# A nanobody against Arabidopsis glycosyltransferase family protein 64 C3

The site on Arabidopsis thaliana glycosyltransferase family protein 64 C3 posed a problem of mixed charge. Arginines lay among aspartates and glutamates, so a side chain attracted to one neighbour could be repelled by the next. All structures and outcomes here came from prediction, not measurement.

Target sequence: DPDPCDATNQREFQKLRSDQITVLINGYSEYRIPLLQTIVASYSSSSIVSSILVLWGNPSTPDQLLDQLYQNLTQYSPGSASISLIQQSSSSLNARFLPRSSVDTRAVLICDDDVEIDQRSLEFAFSVWKSNPDRLVGTFVRSHGFDLQGKEWIYTVHPDKYSIVLTKFMMMKQDYLFEYSCKGGVEMEEMRMIVDQMRNCEDILMNFVAADRLRAGPIMVGAERVRDWGDARNEEVEERVRDVGLSSRRVEHRKRRGNCIREFHRVMGKMPLMYSYGKVVNSVGEQGLCRKAGKLVFCDRD

Starting nanobody: QVQLQESGGGLVQPGGSLRLSCAASGFTFSDYWMSWVRQAPGEGREWVSDISGSGGYTWYADSVKGRFTIARDNVKNTLYLLMDSLKSDDTAVYYCARELYYDSSGEGYFDYWGQGTQVTVSS

The predicted pose of the binder on its target:
């Protein structure tokens, strides 16, 4: 696209498709291509997916390999979703949020190349998003916090609240792409440069953008089946651990993301992230126990 | 054709010093974080240090903090590791690696590695 920030290319929300989503999925590593192909095939089989854009973020990848990847993606993907492979001109993580004229749906799903989610849970997430189209909706969450000892903002996990949805699975209104990439003037330019310097934190910045605009936190949704191949703390494959095999880097990663939160706070002059409480699940009738005919049953269940 | 070549390893006595170098070519060196990773015989790989593209951010594993210094020269496209107060525990093959990015789970992606240079610390 010649100018992703040309406002004349933005479509009115009401004219975008409301019944389907566009999936934007990053790929970077040649070693993950088989997994990426599996994940794309899975999304393509869903009737709610209109198109899948695979955004290839490693400019060092040979063109021949990318040609083979594209052939495989189209060959192995059984549904009616259109599939595109876009070689990005740089390795900037900000590029995953560029507006694209081919996005003709109200919702986009931002996802990584290492998370599998079942079709019913994908459809449920979309239902939740349709009821809350201005909110970020996702299955993986984290929090900001204030460390009283160090007197600084940190990246953390709280047991009972959250403020950050991860790009492992992040469903959002498509115009947030334009908001992130094209608006906010010098403040957003500086914050996007921080993402480039850290080669990290584009997801956190999107959460800042959404929270600032909306004055509300994101929504966590439950999923029936999730496979997170990228988190080495899960029942890990020895090969993945050996290749990156560095437990000390997980502490450094958390500190690097905390640094991003502090820098974004400094640039904006405020902390727009807001806590959300609770997870939306595809289940009704589990509202406590009542005694009916001498038995303990869920209160609102027959 | 991304290439990374380490040099500067050798045999050194405990308490001694060594400087490792890694020559980089085939990519815009200043755009990428670079890392040193080491592997002792029979052990897994151990991350040692990272440096940002500009050199403005440096990070160290606890085992080397205060003793090792990572640096880069973006004019010469060279990464360095200055190792002081060396211990027998530091004996390993040292690799330089190019970091593509960290994902949200904390997994770093090292897409290119050098061949490694041997550092041996013995009394």
């Amino acid at each position: 696209d010649p100018d992703p920030c040309d406002a004349t290319n933005q479509r009115e929300f009401q004219k975008l498709r409301s019944d389907q989503i566009t999936v934007l999925i990053n790929g970077y590593s040649e070693y993950r291509i088989p997994l990426l192909q599996t994940i794309v095939a899975s999304y393509s089989s869903s009737s709610i997916v209109s198109s899948i854009l695979v955004l290839w973020g490693n400019p060092s990848t040979p063109d021949q390999l990318l040609d083979q990847l594209y052939q495989n993606l189209t060959q192995y993907s059984p549904g009616s979703a259109s599939i595109s492979l876009i070689q990005q001109s740089s390795s900037s993580l900000n590029a995953r949020f560029l507006p694209r004229s081919s996005v003709d749906t109200r919702a986009v799903l931002i996802c990584d190349d290492d998370v599998e989610i079942d079709q019913r849970s994908l459809e449920f997430a979309f239902s939740v998003w349709k009821s809350n189209p201005d909110r970020l909706v996702g299955t993986f969450v984290r929090s900001h916090g204030f460390d009283l000892q160090g007197k600084e903002w940190i990246y953390t996990v709280h047991p009972d609240k959250y403020s950050i949805v991860l790009t492992k699975f992040m469903m959002m209104k498509q115009d947030y792409l334009f908001e992130y990439s094209c608006k906010g003037g010098v403040e957003m330019e500086e914050m996007r440069m921080i993402v480039d310097q850290m080669r990290n934190c584009e997801d956190i910045l999107m959460n800042f953008v959404a929270a600032d605009r909306l004055r509300a936190g994101p929504i966590m949704v439950g999923a029936e089946r999730v496979r997170d191949w990228g988190d080495a703390r899960n029942e890990e494959v020895e090969e993945r651990v050996r290749d990156v095999g560095l437990s000390s880097r997980r502490v450094e990663h958390r500190k690097r993301r905390g640094n991003c939160i502090r820098e974004f706070h400094r640039v904006m002059g405020k902390m727009p992230l807001m806590y959300s409480y609770g997870k939306v699940v595809n289940s009704v009738g589990e509202q406590g126990l009542c005694r009916k005919a001498g038995k303990l049953v869920f209160c609102d269940r027959d | 054709q991304v290439q990374l070549q380490e040099s500067g390893g050798g045999l050194v006595q405990p308490g001694g010093s060594l400087r490792l170098s890694c020559a980089a070519s085939g990519f815009t060196f200043s755009d990428y974080w670079m890392s040193w990773v080491r592997q002792a015989p029979g052990e897994g790989r151990e991350w040692v240090s990272d440096i940002s593209g500009s050199g403005g951010y440096t990070w160290y594993a606890d085992s080397v903090k205060g003793r090792f210094t990572i640096a880069r020269d973006n004019v010469k496209n060279t990464l360095y590791l200055l190792m002081d107060s060396l211990k027998s525990d530091d004996t390993a093959v040292y690799y330089c690696a190019r970091e593509l990015y960290y994902d949200s789970s904390g997994e770093g992606y090292f897409d290119y590695w050098g061949q490694g240079t041997q550092v041996t610390v013995s009394s």

Numbering is sequential along each chain, not by an antibody scheme. Each round swapped binder residues in the working design, the best so far, and was judged against it.

## Round 1: Trp59→Tyr

Trp59 in CDR2 lay against target Glu252, Lys255 and Arg256. Per the model, tyrosine probably boosted affinity, and it entered the working design. Tyr59 kept those contacts and added a hydrogen bond to target Asn259, suggesting that a smaller ring sufficed and its hydroxyl was useful.

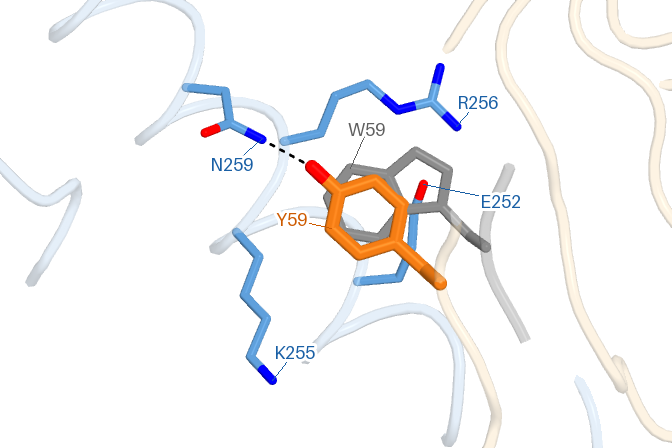
Trp59→Tyr, with the old side chain gray, the new one orange, and target Glu252, Lys255, Arg256 and Asn259 blue. Throughout, dashed lines are the polar contacts of just the one model drawn; the text follows the consensus of the predictions, so the two can differ.

## Round 2: Tyr102→Phe

Tyr102 in CDR3 hydrogen-bonded to target Arg249 and Glu252 and touched His253 and Arg256. Once phenylalanine was introduced, predicted binding became weaker, so tyrosine stayed. Phe102 touched the same residues without the hydrogen bonds, so the hydroxyl probably mattered in this pose.

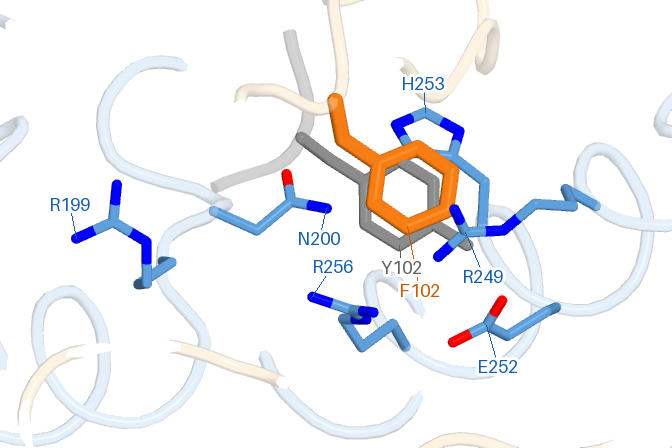
Tyr102→Phe beside target Arg249, Glu252, His253 and Arg256.

## Round 3: Asp103→Ser and Ser104→Gly

In CDR3, Asp103 formed a salt bridge with target Arg32 but sat near the like-charged Asp114, while Ser104 hydrogen-bonded to target Asp112. The pair seemed binding-neutral in the model and was dropped. The binder shifted, with Ser103 bonding to target Asp112 and Thr167 and Gly104 making only faint contacts. One serine may simply have taken over from the other.

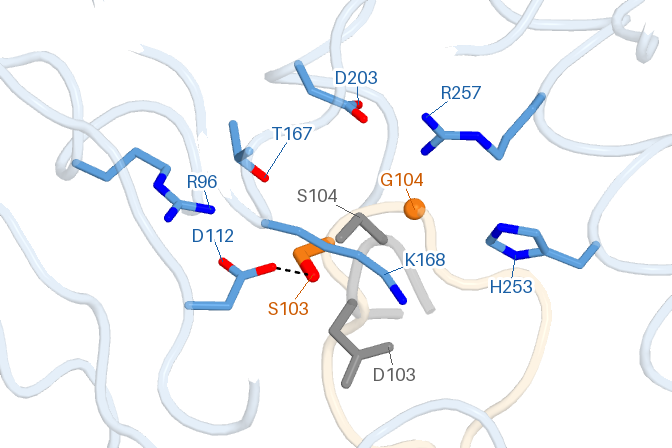
Asp103→Ser and Ser104→Gly near target Asp112, Thr167 and Lys168.

## Round 4: Glu107→Trp

Glu107 in CDR3 had no consistent partner. Tryptophan left predicted affinity about as it was and was not kept. In a shifted pose, it hydrogen-bonded to target Asp231 and lay against residues including Arg233, Leu246 and Arg250. Binder Ser104 lost its bond to target Asp112, so gains and losses may have cancelled.

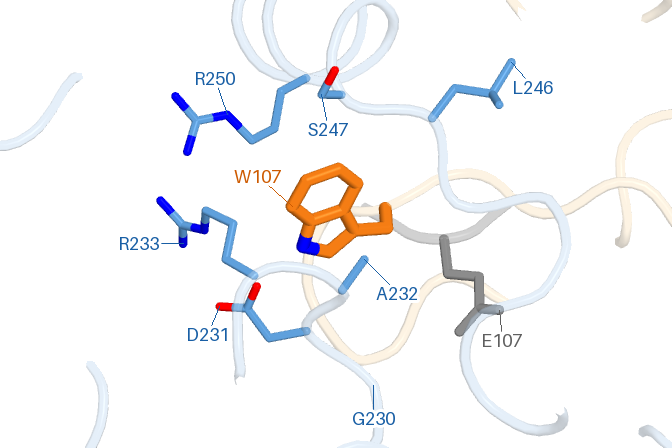
Glu107→Trp beside target Asp231, Arg233, Leu246 and Arg250.

## Round 5: Gly106→Tyr

Gly106 in CDR3 only grazed target His253. With tyrosine installed, the model gave a roughly equivalent binder, and glycine stayed. Tyr106 hydrogen-bonded to target Arg142 and Arg233, but the pose moved and binder Asp50 lost its salt bridge to target Arg249, possibly offsetting the new bonds.

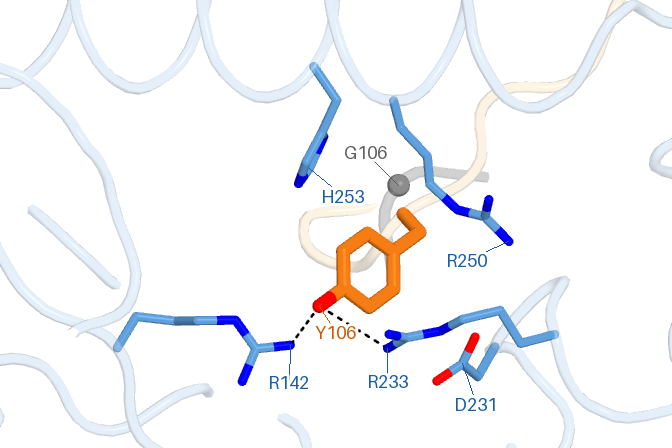
Gly106→Tyr near target Arg142, Asp231, Arg233 and His253.

## Round 6: Asp103→Ser

CDR3's Asp103, paired with target Arg32 and close to Asp114, was now swapped alone. Per the model, serine probably raised affinity, and it was carried forward. Ser103 merely brushed target Asp112 and Asp114. Removing a negative charge beside these acids was apparently worth more than the salt bridge, a benefit that Ser104→Gly may have masked in round 3.

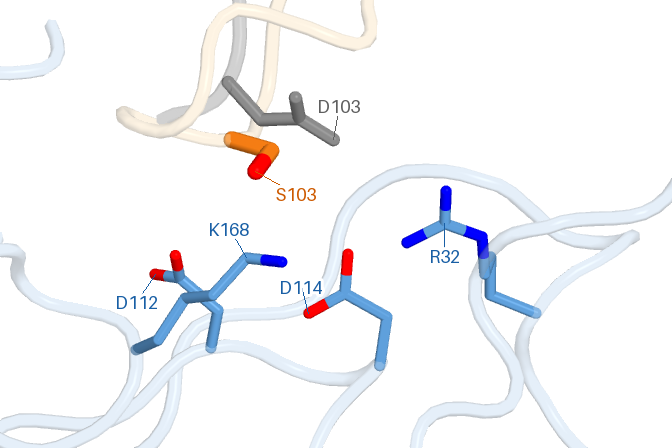
Asp103→Ser among target Arg32, Asp112, Asp114 and Lys168.

## Round 7: Gly53→Trp and Ser103→Asp

Gly53 in CDR2 had no stable contact, and Ser103 in CDR3 skimmed target Asp112 and Asp114. Once both swaps were made, predicted binding weakened, and neither was kept. Trp53 rested on target Gln197 and Met198, while Asp103 regained target Arg32 but again approached Asp114. That repulsion could explain the loss without any harm from tryptophan.

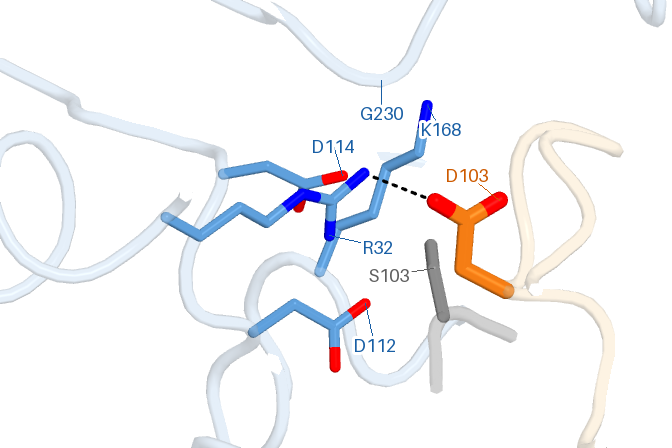
Ser103→Asp near target Arg32, Asp112 and Asp114.

## Round 8: Asp50→Glu and Ser103→Asp

Asp50 in CDR2 bridged target Arg249 and Arg256 beside Glu252, and Ser103 lightly touched target Asp112 and Asp114. The pair seemed to hurt predicted binding severely and was discarded. Glu50 kept both salt bridges, whereas Asp103 faced target Asp114 without compensation from Arg32. The longer glutamate may also have fitted poorly, but the contacts did not fully explain so large a drop.

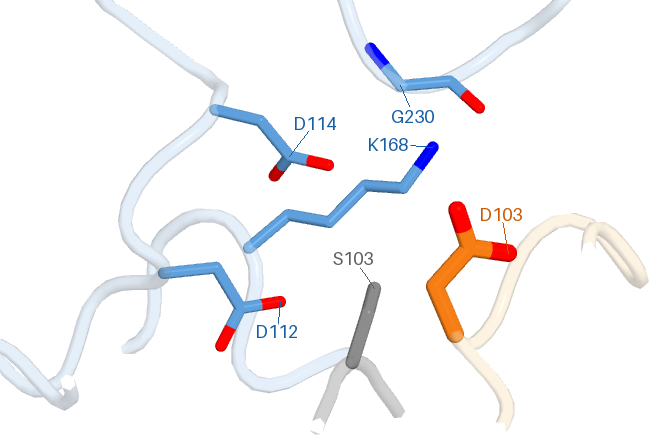
Ser103→Asp beside target Asp112, Asp114 and Lys168.

## Round 9: Tyr102→His and Ser103→Asp

In the working design's CDR3, Tyr102 now leaned on target Arg32, with Ser103 still near target Asp112 and Asp114. The swaps weakened predicted affinity and were dropped. The binder moved, His102 hydrogen-bonded to target Arg256, and Asp103 again met target Arg32 and Asp114. Histidine's effect could not be separated from the likely cost of the acid.

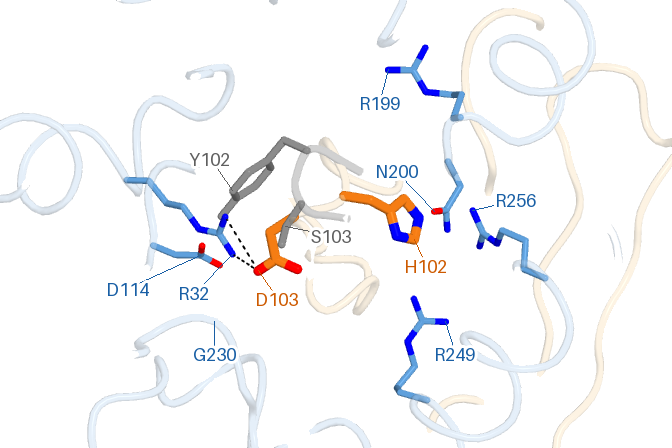
Tyr102→His and Ser103→Asp with target Arg32, Asp114 and Arg256.

## Round 10: Tyr59→Phe, Ser103→Gly and Gly106→Lys

Tyr59 in CDR2 touched target Glu252, Lys255 and Arg256 and bonded to Asn259. In CDR3, Ser103 grazed target Asp112 and Asp114, and Gly106 grazed target His253. With the swaps installed, the model gave a superior binder, which became the working design.

In a new pose, Phe59 lay against target Met198, Lys255, Arg256 and Asn259, Gly103 made little contact, and Lys106 reached target Asp114. A positive charge plausibly suited that acidic patch, although no swap was tested alone.

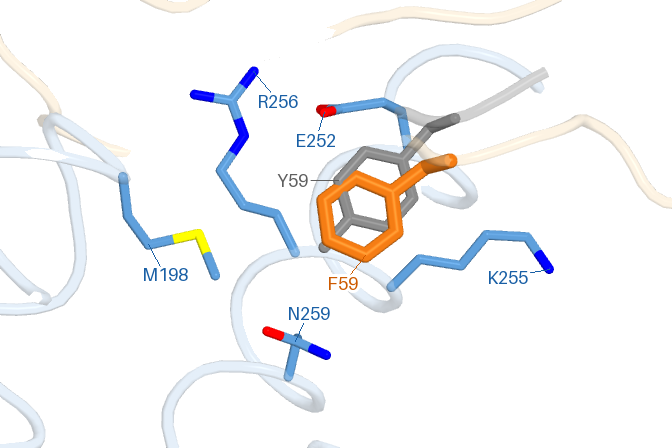
Tyr59→Phe beside target Met198, Lys255, Arg256 and Asn259.

## Round 11: Tyr101→Asp, Tyr102→Leu, Gly103→Leu and Phe110→Val

Within CDR3, Tyr101 touched target Arg199; Tyr102, target Asn26, Tyr28 and Leu93; and Phe110, target Val244 and Arg249. Gly103 was scarcely engaged. Per the model, the set probably lowered affinity, and it was rejected.

The pose changed, with Asp101 and Leu102 meeting target Arg199 and Leu103 reaching target Tyr28, Ser91 and Leu93. Val110 nearly lost contact. Removing aromatic rings or crowding position 103 could each have contributed.

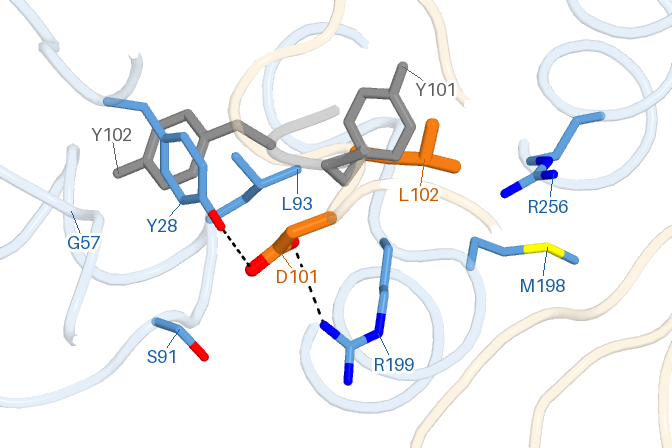
Tyr101→Asp and Tyr102→Leu near target Tyr28, Leu93 and Arg199.

## Round 12: Trp33→Ala, Tyr57→Asn, Tyr101→Met, Gly103→Ile and Ser105→Tyr

Trp33 in CDR1 bonded to the target backbone at Gln197 and Met198 and touched Arg199 and Arg256. Tyr57 in CDR2 covered target Gln197, Met198 and Glu263. In CDR3, Tyr101 touched target Arg199, while Gly103 and Ser105 made only glancing contacts. Once the set was introduced, predicted binding became weaker, and the working design stood.

In the shifted complex, Ala33 and Met101 touched only target Arg199, and Asn57 only target Gln197. Ile103 met target Asp112, and Tyr105 hydrogen-bonded to target Asp112 and Asp114. The lost aromatic packing probably outweighed these additions.

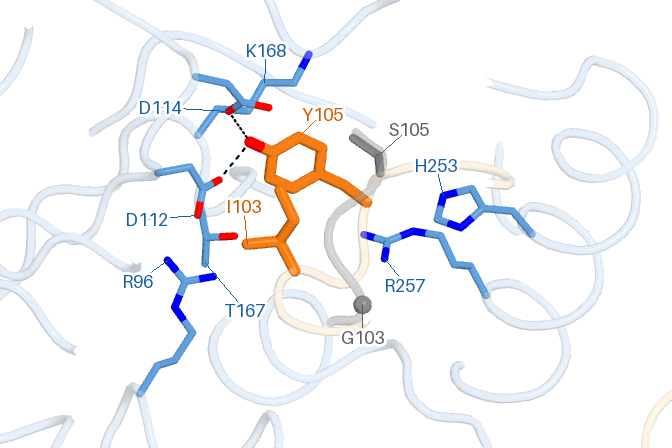
Gly103→Ile and Ser105→Tyr near target Asp112, Asp114, Lys168 and His253.

## Round 13: Tyr101→Phe, Ser104→Gly, Ser105→Asp, Phe110→Tyr and Tyr112→His

In CDR3, Tyr101 rested on target Arg199, and Phe110 on target Val244 and Arg249. Both serines made only faint contacts, and Tyr112 had no regular partner. The set seemed to help predicted binding slightly and was adopted.

Asp105 formed salt bridges with target Arg142 and Arg257 and hydrogen bonds with Tyr155 and His253. The Gly104 backbone bonded to target Asn200, Glu202 and Arg257. Phe101 added target Arg256, Tyr110 kept only target Val244, and His112 remained free. The new polar network may have supplied the gain, but no single swap could be credited.

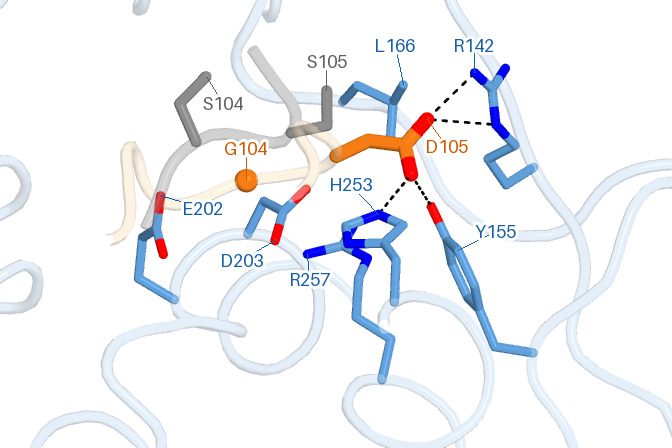
Ser104→Gly and Ser105→Asp among target Arg142, Tyr155, Glu202, His253 and Arg257.

## Round 14: Asp50→Asn

Asp50 in CDR2 now paired with target Arg256 while pressing against the like-charged Glu252. Asparagine left predicted affinity essentially as it was, so aspartate stayed. Asn50 gave up the salt bridge and hydrogen-bonded to target Glu252, probably an even trade.

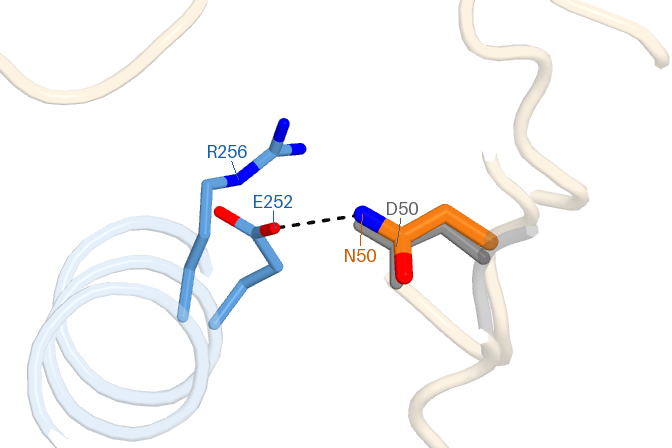
Asp50→Asn beside target Glu252 and Arg256.

## Round 15: Tyr102→Glu, Tyr109→Trp and Tyr110→Phe

In CDR3, Tyr102 touched target Arg32, Tyr109 brushed target Arg240, and Tyr110 lay on target Val244. With the swaps installed, the model gave an equivalent binder, and they were not kept. Glu102 formed salt bridges with target Arg32 and Arg240 but approached Asp113. Trp109 settled on target Arg240, and Phe110 added target Arg249. Repulsion and the cost of stripping water from glutamate may have absorbed the gains.

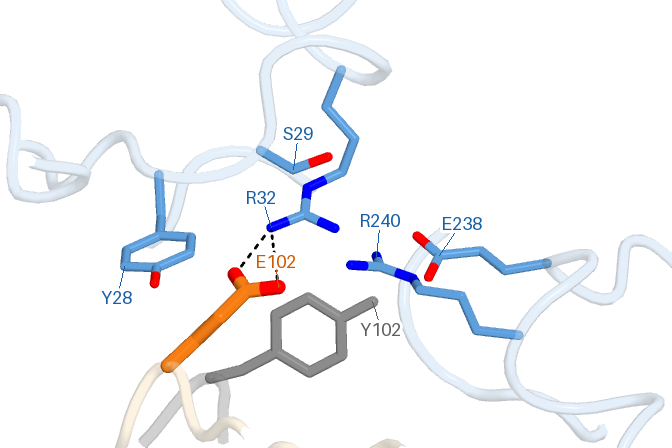
Tyr102→Glu near target Tyr28, Arg32 and Arg240.

## The final design and what the predictions favored

The best design came from round 13 and was predicted to bind far better than the start, with a confidently modelled interface. It carried Trp59→Phe, Tyr101→Phe, Asp103→Gly, Ser104→Gly, Ser105→Asp, Gly106→Lys, Phe110→Tyr and Tyr112→His.

Final sequence: QVQLQESGGGLVQPGGSLRLSCAASGFTFSDYWMSWVRQAPGEGREWVSDISGSGGYTFYADSVKGRFTIARDNVKNTLYLLMDSLKSDDTAVYYCARELFYGGDKEGYYDHWGQGTQVTVSS

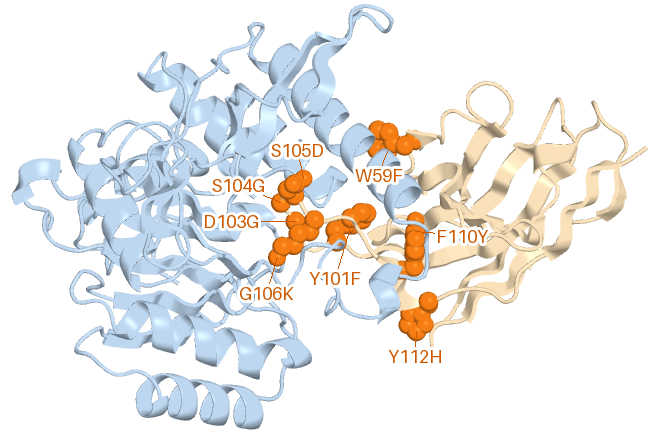
The final complex, with the target pale blue, the binder pale orange and side chains changed from the start as orange spheres.

The predictions favored aromatic rings at binder positions 33, 57, 59 and 101, covering the target surface around Met198, Arg199 and Arg256, and at 110, against target Val244. They also favored locally matched charges in CDR3, with Asp105 facing target Arg142 and Arg257, and Lys106 facing target Asp112 and Asp114. Most of these preferences were inferred from combined swaps.

Single swaps favored a small, uncharged residue at binder position 103, accepted aspartate or asparagine at 50, and preferred tyrosine to phenylalanine at 102 in an early pose. Added bulk at 106 or 107 made contacts without improving predicted binding. The clearest thing to avoid was aspartate at 103, beside target Asp114. Sets that lengthened Asp50, or stripped several aromatic rings while enlarging position 103, were also disfavored.